The target is a DUF695 domain-containing protein from unclassified Pelagibacteraceae, possibly just one domain of it.

Target sequence (residues carry no prefix): MNFVGTTTYEGTKKDADELYSMFKDDLAKCTSSFEWAHIREGKMIFIANVTDEEKFYALFEDQRSKDWNAKFNAKDEAWKLEKIM

Starting antibody Fv, the first baseline (heavy chain H: and light chain L:, each numbered sequentially): VH: DVQLQESGPSLVKPSQTLSLTCSVTGDSITSDSWSWIRKFPGNRLEYMGYVSYDGSATYNPSLKSRISITRDTSKNQYYLDLNSVTTEDTATYYCANWALEYWGQGTLVTVSA VL: DIVLTQSPATLSVTPGNSVSLSCRASQSIAFYLHWYQQKSHESPRLLIKAAKFRASGIPSRFSGSGSGTDFTLSINSVETEDFGMYFCQQNAGLIYTFGGGTKLEIK

Modelled complex:
């Protein structure tokens, strides 16, 4: 895994499930592994092994992402990971 | 191969409405969202707003009471209307897609008595 | 409003030399920063996407770096066709903003 991120948002877990559903196939084109979970209502986390950074970054700029973020006042954070074990 | 072309008047009088058309070829206007940008004398660029592929529009707050961005999917065109113009609205107006990857050639609109 | 400050306002350079153009954001915009070139009487041309990815057809002498608030466009071995205006643009929100531009001119 080489990326981790969190999103806080003003919505329900169902709204987050719909976001993942919109991008599931796109994520498969630029990651060899993508796992995500609800931390709580209004916060989710992902961890991924990104294989195509340009395509992955482009998903954050996709209009569907921007519209979802605006609708739910979402804030994204992401970090690159260095494996230690 | 997406192409955008601005059209409309090059001269508008103060207090009138500036109306521009962007014609889109090479793709359906419903497959993307579409922006208007203007460049003032002195090279300052201002993002004016966009119309989404679902027909809704979002505007720069600095223009919100004066601006309207609409579309006609049957003509594959979208439009800018800017009300109550002043000489400070003199600029080159560009249409572009959502990602600002494809731009029209720009059209200079002068607001003068 | 997210303000983008570009410096310097003007760069005079001899072809063959390398330059760096700066864009600084008033708040963190992560990687949501893009670079454009605009030559006289032309529309803006996308150079760099998401701080570091060259757009299609852009020569490898152009590169971008940075994240957060500080971003750099580098041009290695400037060519005569490179002169013109350079703008940074942010899309962290739905209403984009642009920097004031850097004019690259031949010394």
């Amino acid at each position: 895994m080489n990326f981790v991120g969190t999103t806080t948002y003003e919505g329900t877990k169902k709204d987050a499930d719909e976001l993942y559903s919109m991008f599931k196939d796109d994520l498969a084109k630029c990651t060899s592994s993508f796992e995500w979970a609800h931390i709580r209502e209004g916060k989710m986390i992902f961890i991924a092994n990104v294989t195509d950074e340009e395509k992955f970054y482009a998903l954050f700029e996709d209009q569907r992402s921007k519209d979802w973020n605006a609708k739910f006042n979402a804030k994204d954070e992401a970090w690159k990971l260095e494996k230690i074990m | 191969d997406v192409q955008l072309q601005e059209s409309g008047p090059s001269l508008v009088k103060p207090s009138q409405t500036l109306s521009l058309t962007c014609s889109v070829t090479g793709d359906s206007i419903t497959s993307d969202s579409w922006s208007w940008i203007r460049k003032f004398p002195g090279n300052r660029l201002e993002y004016m707003g966009y119309v989404s592929y679902d027909g809704s529009a979002t505007y720069n707050p600095s223009l919100k009471s004066r601006i309207s961005i609409t579309r006609d999917t049957s003509k594959n065109q979208y439009y800018l209307d800017l009300n109550s113009v002043t000489t400070e609205d003199t600029a080159t107006y560009y249409c572009a897609n959502w990602a600002l990857e494809y731009w029209g050639q720009g059209t200079l609109v002068t607001v003068s008595a | 409003d997210i303000v983008l400050t570009q410096s310097p306002a003007t760069l005079s350079v001899t072809p063959g030399n390398s330059v760096s153009l700066s864009c600084r954001a008033s708040q963190s915009i992560a990687f949501y920063l893009h670079w454009y070139q605009q030559k006289s009487h032309e529309s803006p041309r996308l150079l760099i996407k998401a701080a570091k990815f060259r757009a299609s057809g852009i020569p490898s002498r152009f590169s971008g770096s940075g994240s957060g608030t500080d971003f750099t466009l580098s041009i290695n071995s400037v060519e005569t066709e490179d002169f013109g205006m350079y703008f940074c643009q942010q899309n962290a929100g739905l209403i984009y903003t642009f920097g004031g531009g850097t004019k690259l001119e031949i010394k």

All structures and binding effects here are computed, and none is measured.

## Variant 1: heavy positions 33 and 53

Which direction does predicted binding move with H:Ser33Asn + H:Tyr53Gln?

Prediction: Sharply downward. In the baseline, H:Ser33 in CDR-H1 hydrogen-bonds to the target's Gln63, and the H:Tyr53 ring in CDR-H2 rests against the same residue. The variant yields no reliable bound structure, so its contacts are unknown. Lengthening one partner of Gln63 while removing the other's ring may unsettle this site, but neither substitution can be blamed alone.

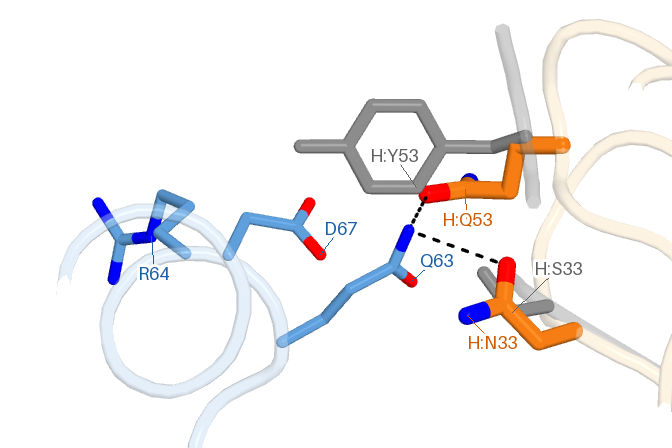
H:Ser33Asn + H:Tyr53Gln near Gln63, Arg64 and Asp67, with old side chains in gray, new ones in orange and target residues in blue. In every panel, a dashed line is a polar contact in that particular model; the description keeps to bonds found in a majority of the models.

## Variant 2: light position 54

How does predicted affinity change with L:Arg54Gly?

Prediction: It holds about steady, and the baseline stays. This CDR-L2 position only grazes Glu54, whether it holds arginine or glycine. The long, positive side chain apparently adds little, despite the acid nearby.

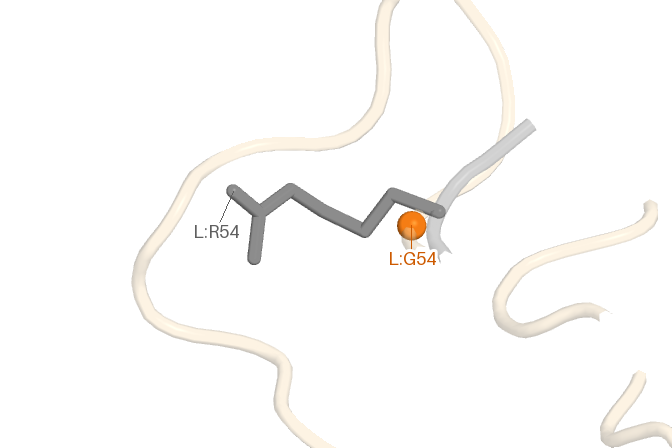
L:Arg54Gly, with no target residue close enough to be drawn.

## Variant 3: heavy position 98

Is the H:Trp98Phe variant expected to bind the target more tightly than the baseline?

Prediction: No, binding is much weaker. H:Trp98 in CDR-H3 lies against Gln63 and Lys66, and with phenylalanine the complex cannot be modelled with confidence. Phenylalanine is still aromatic, but it is smaller and lacks the indole NH, so a plain hydrocarbon ring may suit these polar neighbours poorly.

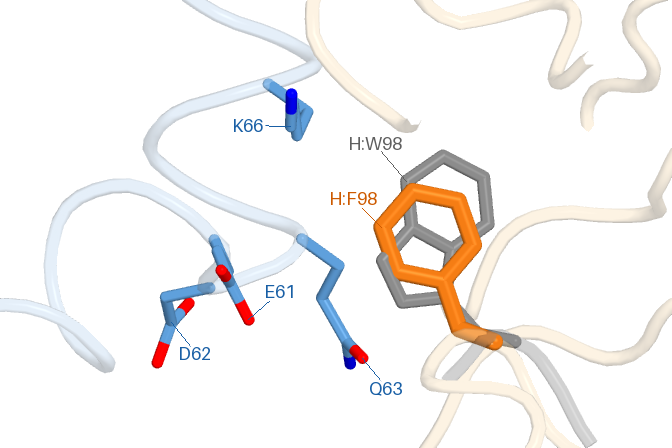
H:Trp98Phe beside Glu61, Asp62, Gln63 and Lys66.

## Variant 4: light position 32

Which way does modelled binding go with L:Tyr32Glu?

Prediction: Steeply downward. L:Tyr32 in CDR-L1 nestles against Phe60, Glu61 and Lys66, whereas the variant has no dependable placement on the target. Glutamate removes the ring and would bring a negative charge close to Glu61, both plausible costs.

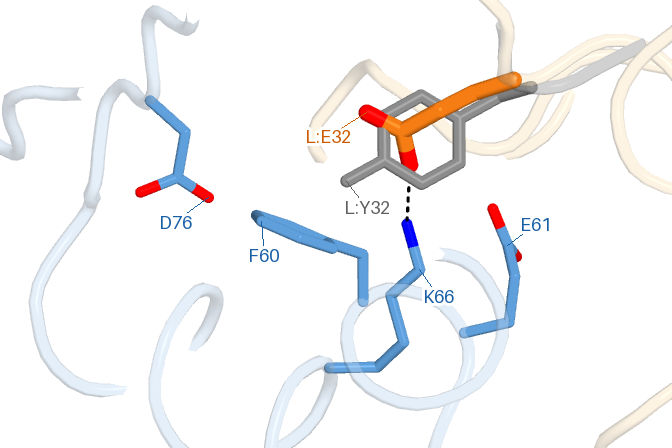
L:Tyr32Glu among Phe60, Glu61, Lys66 and Asp76.

## Variant 5: light position 53

What happens to predicted affinity with L:Phe53Tyr?

Prediction: It falls a long way. L:Phe53 in CDR-L2 covers Glu53, Glu54 and Tyr57 on a target helix. Adding just a hydroxyl leaves the binding arrangement uncertain. There may be no room for it at the ring's tip, though the contacts cannot confirm this.

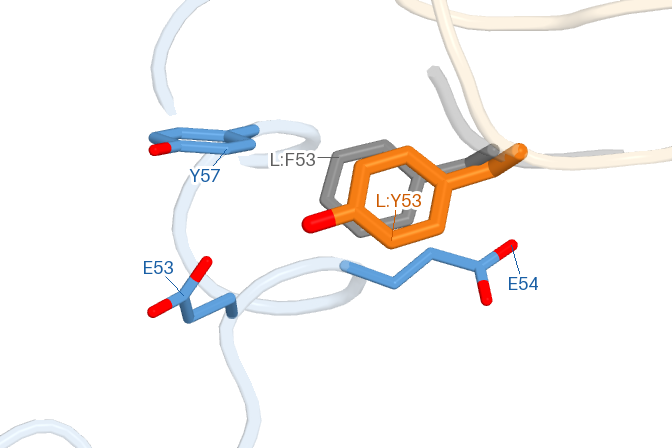
L:Phe53Tyr next to Glu53, Glu54 and Tyr57.

## Variant 6: light position 32

Does L:Tyr32Trp give tighter computed binding than the baseline?

Prediction: No, it is far weaker. Tryptophan offers an aromatic surface, as tyrosine does against Phe60, Glu61 and Lys66, yet no trustworthy complex emerges. Together with the glutamate result, this suggests the site depends on tyrosine's particular shape or its hydroxyl.

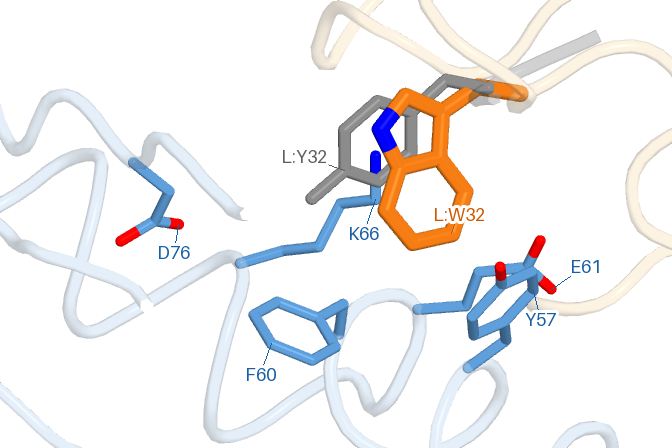
L:Tyr32Trp with Tyr57, Phe60, Glu61, Lys66 and Asp76.

## Variant 7: heavy positions 53 and 98

In which direction does H:Tyr53Pro + H:Trp98Leu shift predicted binding?

Prediction: Far downward. Both original rings touch Gln63, and H:Trp98 also reaches Lys66. Without them the antibody finds no convincing position on the target. Lost aromatic surface could be responsible, as could proline's constraint on the CDR-H2 backbone; the paired change cannot separate them.

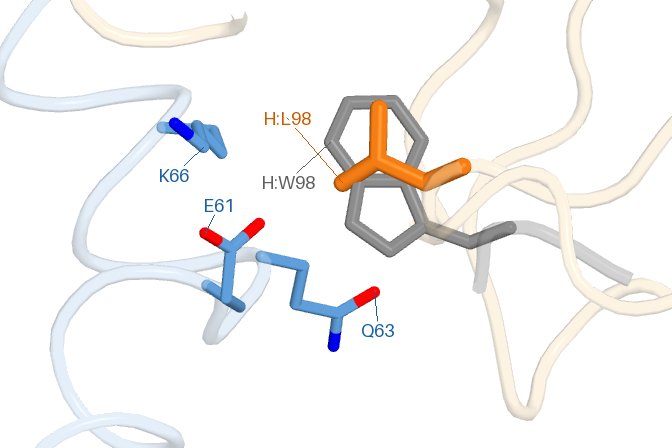
H:Trp98Leu near Glu61, Gln63 and Lys66.

## Variant 8: heavy position 98

How does predicted affinity respond to H:Trp98Tyr?

Prediction: It rises, and this variant becomes the baseline. Tyrosine keeps the contact with Gln63 but not with Lys66, which also loses its contact with L:Tyr32 and its backbone hydrogen bond with L:Ala92. These losses do not explain a gain. Since phenylalanine fares so badly here, the site may prefer a ring bearing a polar group, which both tryptophan and tyrosine supply.

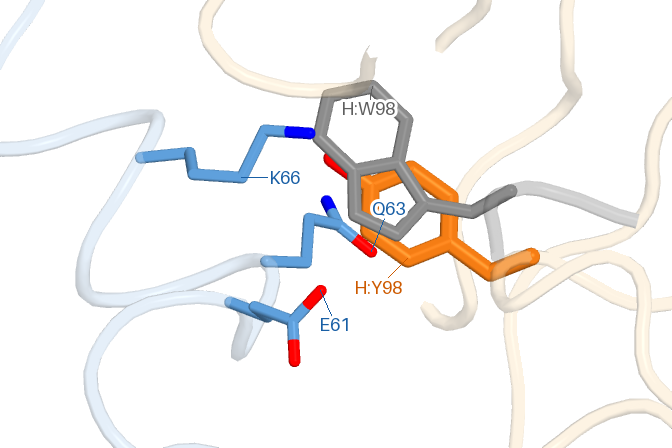
H:Trp98Tyr beside Glu61, Gln63 and Lys66.

## Variant 9: heavy positions 50 and 98

Is H:Tyr50Ala + H:Tyr98Arg expected to bind more tightly than the new baseline?

Prediction: No, binding weakens greatly. H:Tyr50 in CDR-H2 only brushes Gln63 and Asp67, while H:Tyr98 leans on Gln63. The variant's contacts cannot be read with any certainty. Arginine might be repelled by Lys66, and alanine might leave a gap beneath the loops, but neither is tested alone.

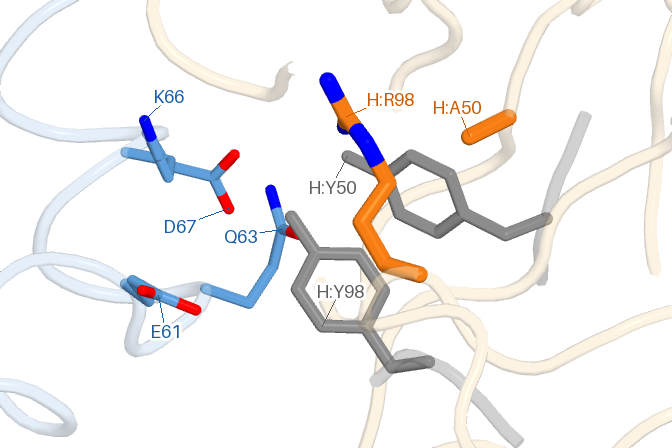
H:Tyr50Ala + H:Tyr98Arg near Glu61, Gln63, Lys66 and Asp67.

## Variant 10: heavy position 99

Which direction does modelled binding take with H:Ala99Lys?

Prediction: Upward, and the substitution joins H:Tyr98 in the baseline. Alanine at this CDR-H3 position makes no consistent contact with the target, but lysine is long enough to lie against Glu61. A positive charge beside that acid probably helps, although no salt bridge is seen.

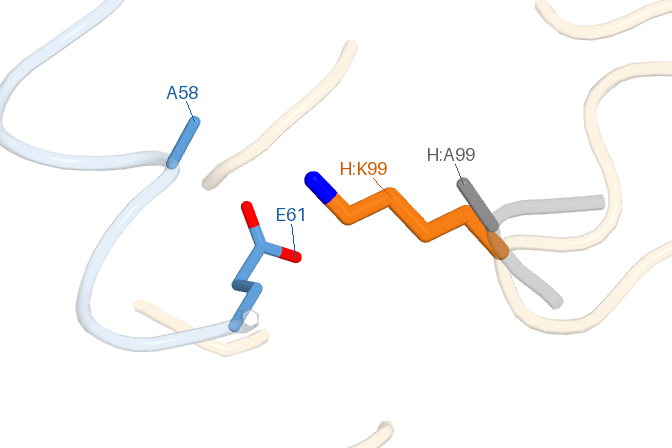
H:Ala99Lys near Ala58 and Glu61.

## Variant 11: light positions 31 and 93

What does L:Phe31Trp + L:Gly93Gln do to predicted affinity?

Prediction: It lowers it sharply. In CDR-L1, tryptophan keeps phenylalanine's contacts with Tyr57 and Phe60 and adds Ala78. In CDR-L3, glutamine touches Lys75 but gives up glycine's backbone hydrogen bond with Lys66. Elsewhere, hydrogen bonds from H:Ser52 to Gln63 and from L:Tyr32 to the Phe60 backbone disappear, as does the contact between L:Lys52 and Tyr57. The added bulk, at either position or both, seems to nudge the antibody out of place.

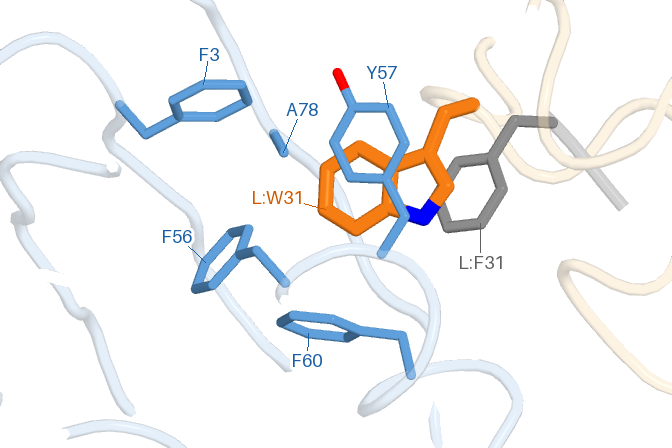
L:Phe31Trp with Phe3, Phe56, Tyr57, Phe60 and Ala78.

## Variant 12: heavy position 99

Does H:Lys99Phe bind more tightly than the baseline in the calculation?

Prediction: No, much more weakly. Phenylalanine meets Glu61 just as lysine does, so merely reaching that residue is not enough. The likely difference is chemical: a rigid, nonpolar ring replaces a flexible, positive side chain beside a carboxylate.

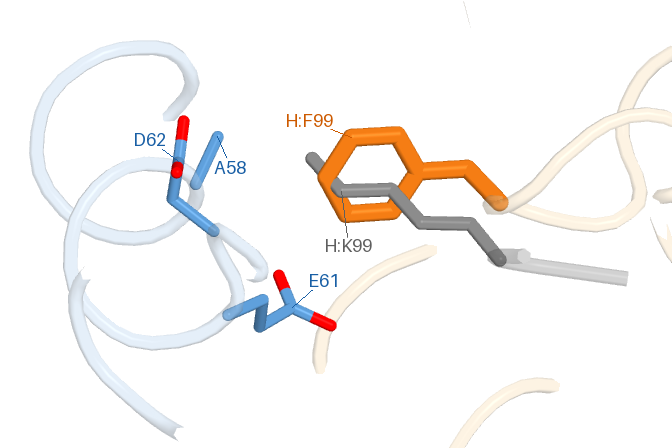
H:Lys99Phe near Ala58, Glu61 and Asp62.

## Variant 13: heavy position 33

Where does H:Ser33Asp take predicted binding?

Prediction: Steeply down. Serine's hydrogen bond to Gln63 gives way to simple contact, and the new carboxylate sits close to the target's Asp67. H:Lys99 also loses touch with Glu61. Repulsion between the acids is a plausible cause, and size may matter too, since Variant 1 puts neutral asparagine here and also fares badly.

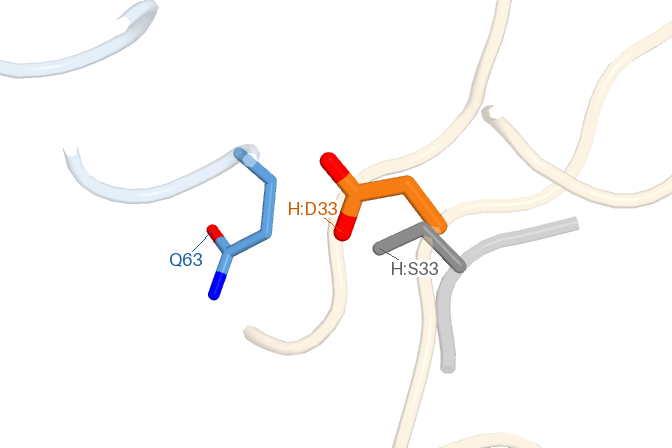
H:Ser33Asp beside Gln63.

## Variant 14: heavy position 98 and light position 32

How is predicted affinity affected by H:Tyr98Phe + L:Tyr32Phe?

Prediction: It drops heavily. Each substitution removes only a hydroxyl. In the current baseline H:Tyr98 touches both Gln63 and Lys66, and phenylalanine does the same. L:Phe32 still sits against Phe60 and Glu61 but cannot make tyrosine's hydrogen bond to the Phe60 backbone. That is the visible loss, though either hydroxyl could contribute.

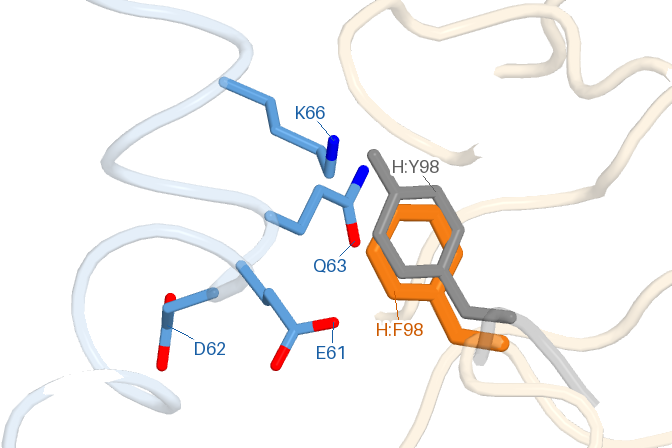
H:Tyr98Phe among Glu61, Asp62, Gln63 and Lys66.

## Variant 15: heavy position 52 and light position 92

Is the H:Ser52Ile + L:Ala92Leu variant expected to hold the target more tightly than the baseline?

Prediction: Yes, it binds more tightly, and both substitutions are carried forward. In CDR-H2, isoleucine trades serine's hydrogen bond to Gln63 for nonpolar contact with it. In CDR-L3, where alanine only skims Lys66, leucine forms a backbone hydrogen bond with it. H:Lys99 also gains a hydrogen bond to the Ala58 backbone.

Meanwhile, Gln63 loses its hydrogen bond with H:Ser33 and its contact with H:Tyr53, and L:Tyr32 no longer bonds to the Phe60 backbone, so these interactions appear dispensable here. The interface seems to settle into a better overall fit, for which neither substitution can take sole credit.

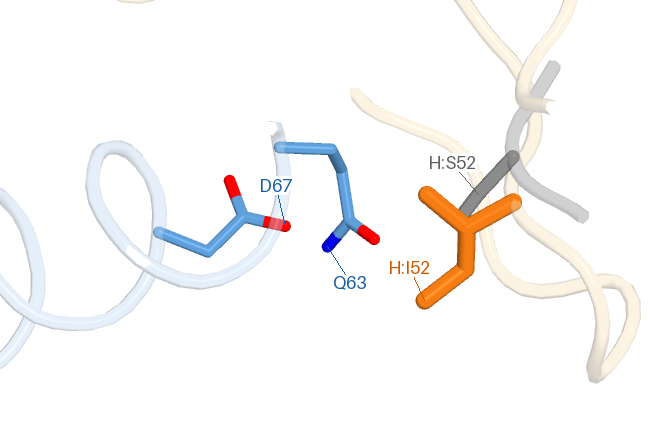
H:Ser52Ile near Gln63 and Asp67.

## Variant 16: heavy position 98

Which direction does predicted binding move with H:Tyr98Phe alone?

Prediction: Downward, so the baseline stays. Both rings rest on Gln63 and Lys66, and the contacts do not explain the difference. Still, this variant isolates the hydroxyl and, like Variant 3, suggests that a polar group on this ring is useful.

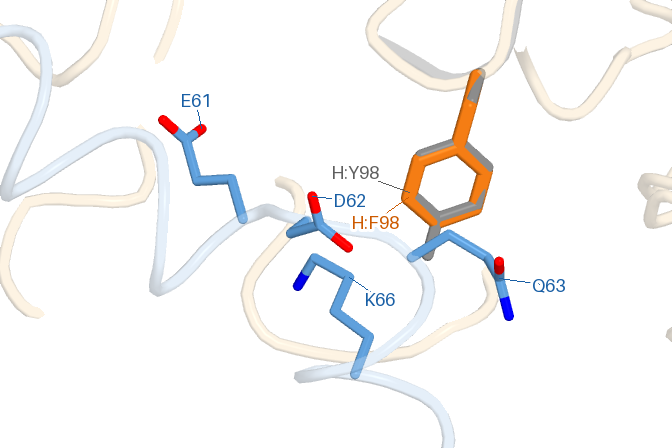
H:Tyr98Phe beside Glu61, Asp62, Gln63 and Lys66.

## The final design

The best design overall is Variant 15, carrying H:Ser52Ile + H:Trp98Tyr + H:Ala99Lys + L:Ala92Leu. Its interface is modelled with confidence, and its predicted binding is far stronger than that of the start.

Final sequence: VH: DVQLQESGPSLVKPSQTLSLTCSVTGDSITSDSWSWIRKFPGNRLEYMGYVIYDGSATYNPSLKSRISITRDTSKNQYYLDLNSVTTEDTATYYCANYKLEYWGQGTLVTVSA VL: DIVLTQSPATLSVTPGNSVSLSCRASQSIAFYLHWYQQKSHESPRLLIKAAKFRASGIPSRFSGSGSGTDFTLSINSVETEDFGMYFCQQNLGLIYTFGGGTKLEIK

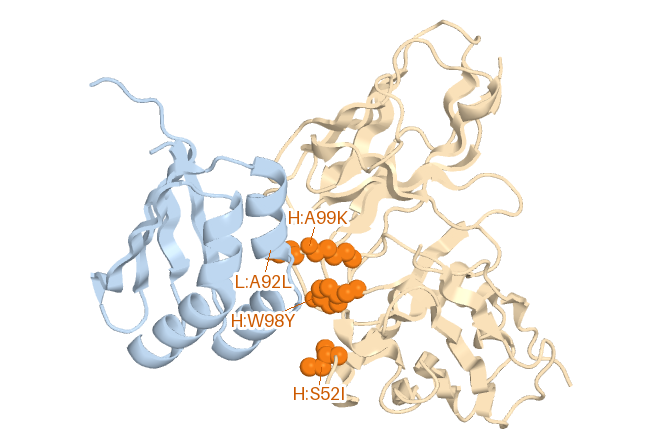
The whole final complex, with the target in pale blue, the binder in pale orange and side chains that differ from the start as orange spheres.

## What does this target want from a binder?

The predictions favor aromatic rings of the right size along a largely helical site. L:Phe31, L:Tyr32 and L:Phe53 together cover Tyr57 and Phe60, with small L:Ala50 also against Tyr57. At Gln63 and Lys66, tyrosine is the best residue tried at heavy position 98. H:Ile52 against Gln63 and L:Leu92 at Lys66 are favored as a pair, while L:Asn91, L:Leu92 and L:Gly93 hold Lys66 through backbone hydrogen bonds and L:Leu94 touches Lys66 and Ala70.

The target's acids are met by positive or hydrogen-bonding side chains. H:Lys99 lies against Glu61, which also bonds to L:His34 and L:Asn91. L:Lys49 and L:Lys52 form salt bridges with Glu54 and Glu53 respectively, although L:Lys52 is also near the like-charged Lys80, and H:Tyr50 bonds to Asp67. Of these partners, only H:Lys99 is tested alone.

The predictions argue against acids at heavy position 33 or light position 32, phenylalanine at heavy positions 98 or 99, and enlarging the rings at light positions 32 or 53. Adding bulk at light positions 31 and 93 together is also disfavored.